# Fitting a nanobody to a bacterial GAF domain

The surface this nanobody covers is a short stretch of helix, the loop leading into it, and a lysine from a separate loop. It mixes charged and polar side chains with small nonpolar ones, and belongs to a GAF domain-containing protein from Acidobacteriota.

Target sequence: MATPATSLAELAGACTKEGLTPLNGEKLAHLMAKQFKLQEDEVAILRIEETKLIFVYPMKLHDVGYIPVNATSSVAGRTAASKKPEVINNFAQTRHVSVFESVDLTGAHAPLGGEKHEHPIIQKLMSAPVVKDNKVAGVVQVCRKGLTGPSAGVDFTPADLQKLVSACGDIAKCF

Starting nanobody: EVQLVESGGGVVQPGGSLRLSCVASRIDLSEVDTAWYRQTPGNQRDWLATISSDGTLYYADSVKGRFTVSRDNAKNTVYLQMNSLRPEDTALYYCRDEDNDYWGQGTLVTVSS

Nothing here is measured in a lab: the structures are predicted, and each mutation's effect is judged from the modelled interface. Residues are numbered sequentially along each chain, not by an antibody scheme.

At the start, the binder's framework Trp47 and CDR2 residues Thr50, Tyr58 and Tyr59 meet the target helix between Pro158 and Lys163. CDR3 reaches the target's Thr157 and Lys37, and the backbone of Glu31 in CDR1 also hydrogen-bonds to Lys37. Each mutant is built on and compared with the reference, the best design so far.

## Ser53Asn/Tyr58Phe/Arg96Lys/Asp99Asn

What do four conservative mutations do together? The binder's Ser53 grazes the target's Lys37, Tyr58 rests on Ala159, Gln162 and Lys163, Arg96 in CDR3 brushes Thr157, and Asp99 forms a salt bridge with Lys37.

The combination is predicted to be deleterious. It yields no reliable pose, and no single mutation can be blamed.

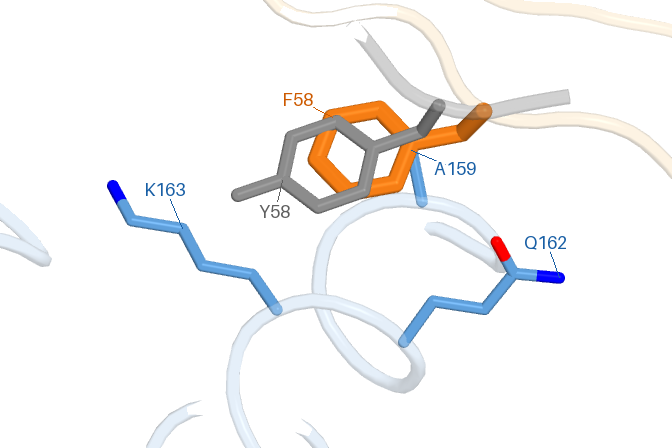
Tyr58Phe beside the target's Ala159, Gln162 and Lys163, with the old side chain gray, the new one orange and target residues blue. Here and below, any dashes link polar atoms that lie close in one sampled model; the description keeps to bonds found in a majority of the models.

## Tyr58Arg

Can arginine replace the binder's Tyr58 against Ala159, Gln162 and Lys163?

The modelled interface deteriorates sharply, and the binder's placement becomes uncertain. Arginine gives up a flat ring and brings positive charge near the target's Lys163, and either could matter.

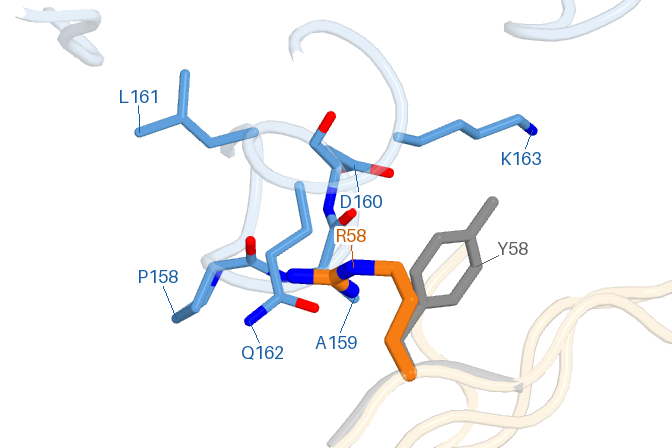
Tyr58Arg laid onto the reference pose, with target residues Pro158 to Lys163.

## Tyr58Glu

What about a negative charge in place of that ring, which lies against the target's Lys163 and its neighbors?

This is expected to hurt badly, again with no dependable pose. Since both charges fare poorly, lost ring packing is the likelier explanation.

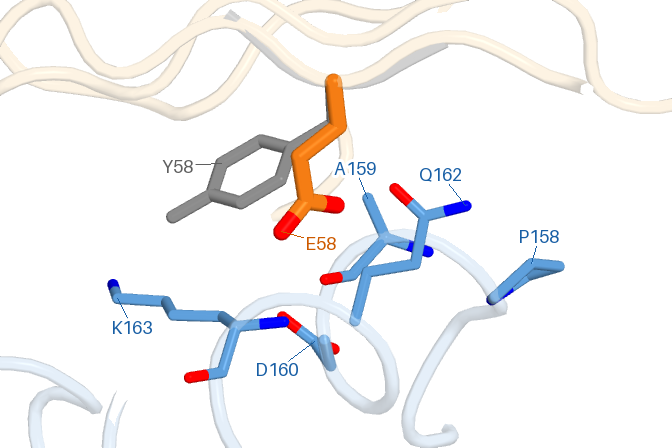
Tyr58Glu laid onto the reference pose, near the target's Ala159, Gln162 and Lys163.

## Thr50Arg/Ser53Tyr/Tyr58Arg/Asp101Gln

How does the binder take larger side chains at Thr50, which sits on the target's Ala159, and Ser53, beside Lys37? This mutant also replaces Tyr58 on the helix and neutralizes CDR3's Asp101, which skims Val154.

The set is predicted to be highly damaging and gives no trustworthy pose. Tyr58Arg alone could account for that, so we learn little about the others.

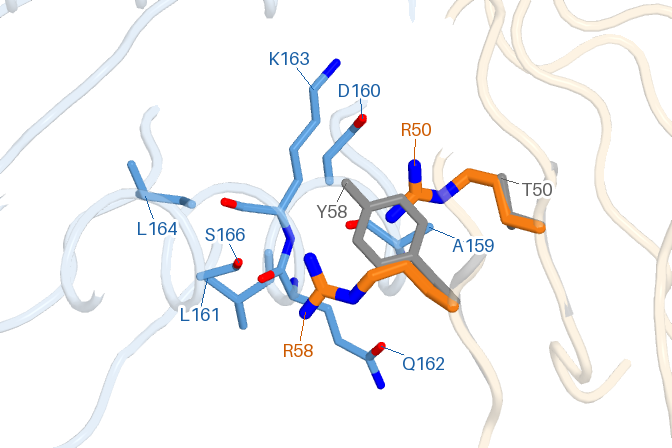
Tyr58Arg and Thr50Arg laid onto the reference pose, with target residues Ala159 to Leu164 and Ser166.

## Ser53Leu

Does it matter if the binder's Ser53, in light contact with the target's Lys37, turns hydrophobic?

The mutation is predicted to be neutral, and the reference stays. Leucine also only grazes Lys37, suggesting room here but little nonpolar surface to bury.

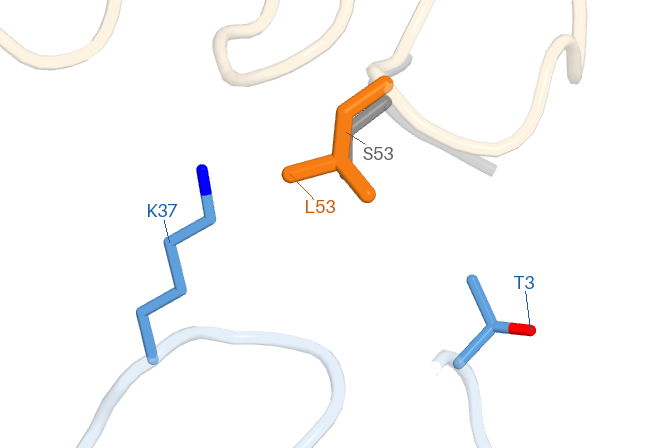
Ser53Leu with the target's Thr3 and Lys37.

## Tyr58Pro

Can proline's ring stand in for the binder's Tyr58 on Ala159, Gln162 and Lys163?

It is predicted to weaken binding greatly, leaving the pose unresolved. Proline lacks tyrosine's reach and may also distort the backbone.

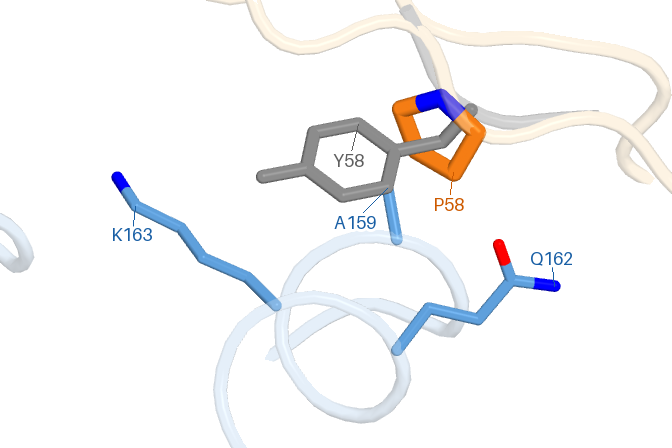
Tyr58Pro laid onto the reference pose, beside the target's Ala159, Gln162 and Lys163.

## Tyr58Phe/Asp101Gly

What if the binder's Tyr58 loses just its hydroxyl at the target helix, while Asp101, at the edge of Val154, loses its side chain?

The pair is expected to hurt, and no convincing pose emerges. Glycine may loosen CDR3, or the hydroxyl may matter in this setting, but the effects cannot be separated.

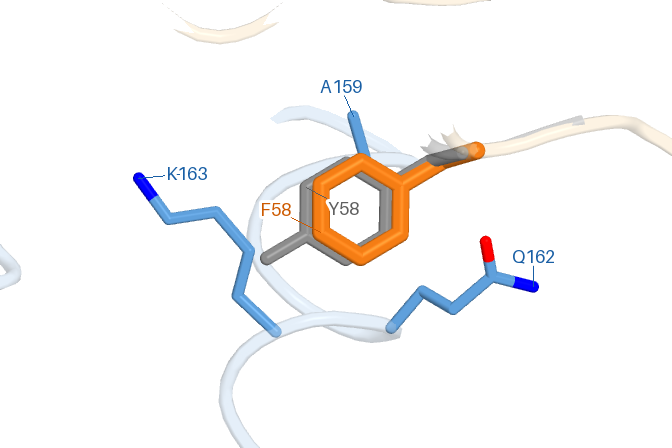
Tyr58Phe with the target's Ala159, Gln162 and Lys163.

## Ser53Asp

What happens with an acid at the binder's Ser53, just within reach of the target's Lys37?

The modelled interface improves, and this mutant becomes the reference. Asp53 forms a salt bridge with Lys37. Since leucine makes no difference here, the complementary charge probably explains the gain.

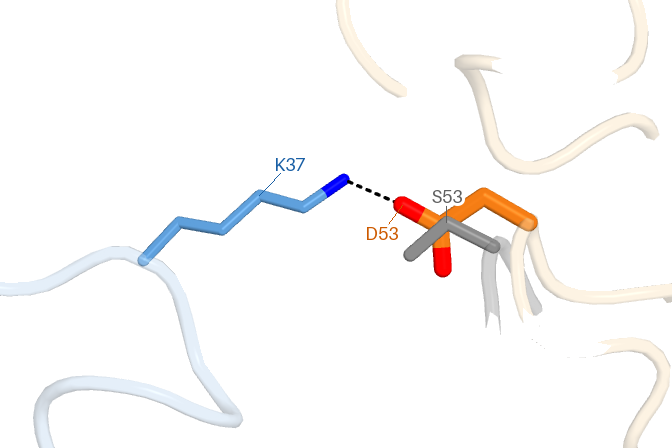
Ser53Asp and the target's Lys37.

## Thr50Ile

Would isoleucine suit the place where the binder's Thr50 meets the target's nonpolar Ala159?

It is predicted to be strongly deleterious, with no clear pose. The space may be too tight for isoleucine, or threonine's hydroxyl may play a role the contacts do not reveal.

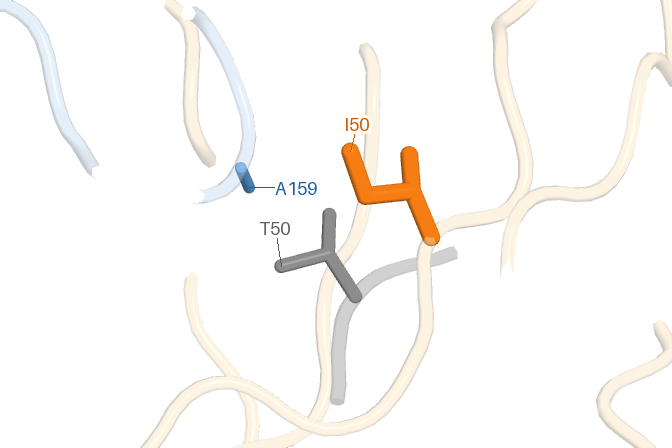
Thr50Ile next to the target's Ala159.

## Ser52Tyr/Glu98Asp

What comes of enlarging Ser52 in CDR2, which has no consistent target contact, while shortening CDR3's Glu98, which lies against the target's Thr157?

The pair is predicted to be beneficial and is carried forward. Tyr52 packs against the target's Ala159 and Lys163, and hydrogen-bonds to the backbone of Ala159 and Asp160 as well as the Asp160 side chain. Asp98 only brushes Val154 and Thr157. The new contacts point toward tyrosine, though neither mutation is tested alone.

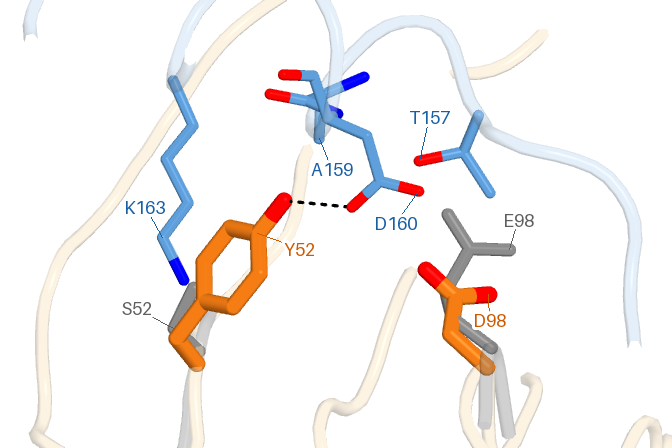
Ser52Tyr and Glu98Asp with the target's Thr157, Ala159, Asp160 and Lys163.

## Asp33Tyr

Is there a place for tyrosine in CDR1? The binder's Asp33, which starts out near the target's like-charged Asp160, now forms a salt bridge with Lys37.

The mutation is predicted to be very damaging, and the binder has no settled position. Lost charge pairing and added bulk are both plausible causes.

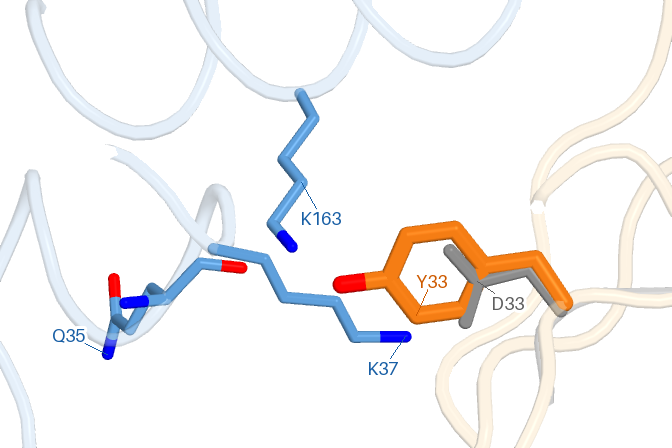
Asp33Tyr laid onto the reference pose, with the target's Gln35, Lys37 and Lys163.

## Asp99Leu

What if the binder's Asp99 trades its salt bridge with the target's Lys37 for a nonpolar side chain?

This is predicted to be advantageous, making it the new reference. Leu99 only lightly touches Lys37 and Val154, while the binder's Asp98 now packs against Thr157. With Asp53 available to Lys37, the lost bridge may be redundant, though the contacts do not fully explain the gain.

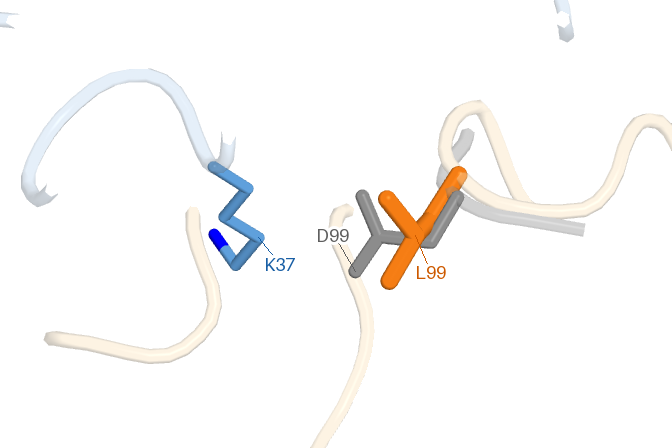
Asp99Leu near the target's Lys37.

## Asp28Ile/Tyr58Phe/Leu99Asp/Asp101Glu

How does restoring Asp99 combine with three other mutations? The binder's Asp28 in CDR1 makes no lasting target contact, and Tyr58 now rests on Gln162 and Lys163. Leu99 skims Lys37 and Val154, and Asp101 skims Val154.

The set is predicted to strengthen binding, and all four mutations are kept. Ile28 still has no regular partner, Phe58 preserves the ring's contacts, and Asp99 brushes Val154 without regaining its salt bridge. The longer Glu101 packs on Val154 and hydrogen-bonds to the backbone of the target's Asp155, despite their like charges. That reach may be the source of the gain, but it is not isolated. Tyr58Phe, present in two unfavorable mutants earlier, appears acceptable in this company.

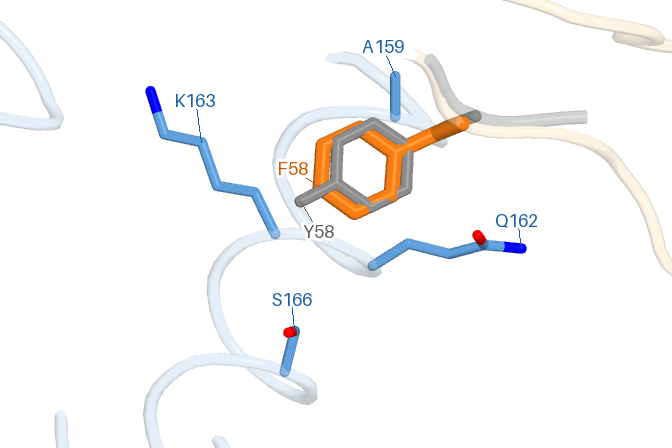
Tyr58Phe with the target's Ala159, Gln162, Lys163 and Ser166.

## Asp33Tyr/Thr50Asn/Tyr52Ile/Tyr59Arg

What follows from reworking CDR1 and CDR2 together? The binder's Asp33 now just grazes the target's Lys37, Thr50 sits on Ala159, Tyr52 engages Ala159, Asp160 and Lys163, and Tyr59 makes a backbone hydrogen bond to Gln162.

The modelled interface deteriorates severely, with no credible pose. Asp33Tyr is already unfavorable alone, and isoleucine cannot make Tyr52's hydrogen bonds, so there may be several causes.

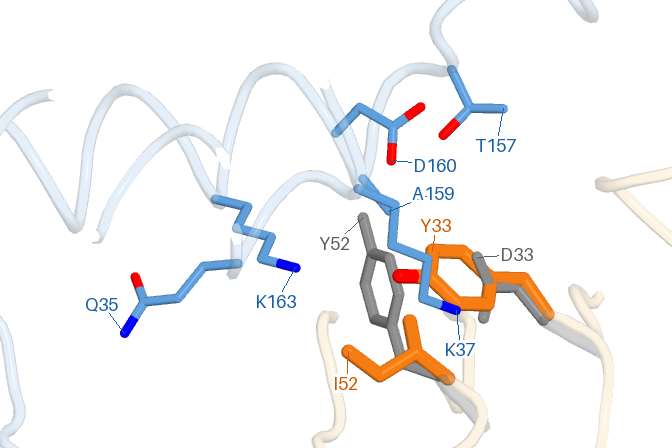
Tyr52Ile and Asp33Tyr laid onto the reference pose, with target residues including Lys37, Ala159, Asp160 and Lys163.

## Tyr52Leu/Tyr59Phe

Can nonpolar residues replace the binder's Tyr52, which contacts the target's Ala159, Asp160 and Lys163, and Tyr59, whose backbone bonds to Gln162?

The pair is expected to hurt considerably. Phe59 keeps the backbone bond, whereas Leu52 retains only packing on Lys163. Losing Tyr52's hold on Ala159 and Asp160 is the likely reason, although both residues change at once.

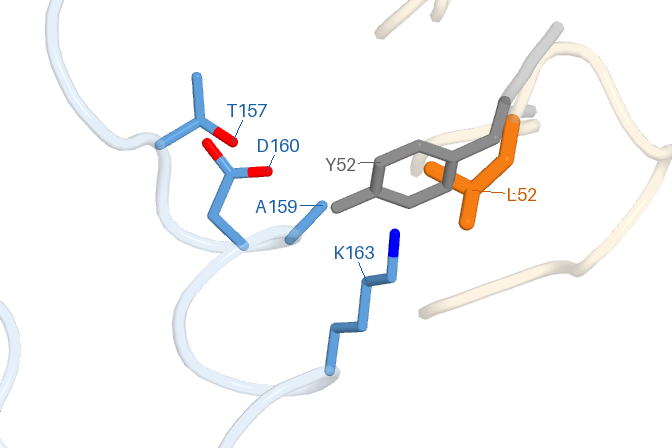
Tyr52Leu with the target's Thr157, Ala159, Asp160 and Lys163.

## What this target wants

The best design carries Asp28Ile/Ser52Tyr/Ser53Asp/Tyr58Phe/Glu98Asp/Asp101Glu. Its interface is confidently modelled and predicted to be far better than the starting one.

Final nanobody: EVQLVESGGGVVQPGGSLRLSCVASRIILSEVDTAWYRQTPGNQRDWLATIYDDGTLFYADSVKGRFTVSRDNAKNTVYLQMNSLRPEDTALYYCRDDDNEYWGQGTLVTVSS

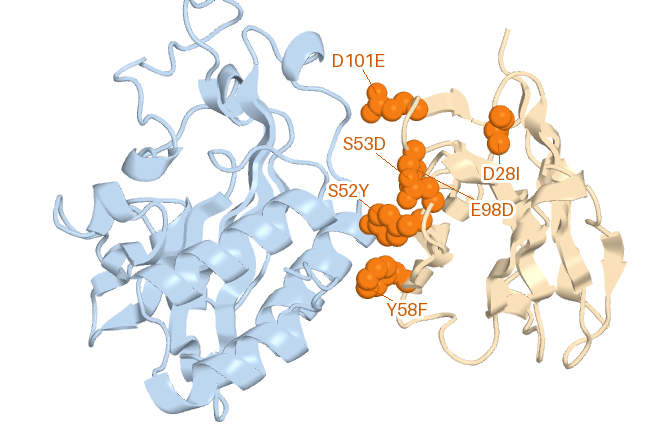
The final complex, with the target pale blue, the binder pale orange and side chains that differ from the start as orange spheres.

The predictions favor aromatic rings along the target helix. On the binder, that means Trp47, never varied, over Pro158, Ala159 and Gln162, a ring at position 58 against Gln162 and Lys163, and Tyr52 to combine packing with hydrogen bonds at Ala159 and Asp160. The small Thr50 covers Ala159, and the backbone at position 59 bonds to Gln162.

At the target's loops, they favor an acid at binder position 53 to pair with Lys37. Asp98 rests on Thr157 and Glu101 reaches Val154 and the Asp155 backbone, while a salt bridge from position 99 seems dispensable once Asp53 is present.

They argue against charge or proline at binder position 58, larger residues at 50, tyrosine at 33 and, on evidence from combined mutations only, aliphatic residues at 52.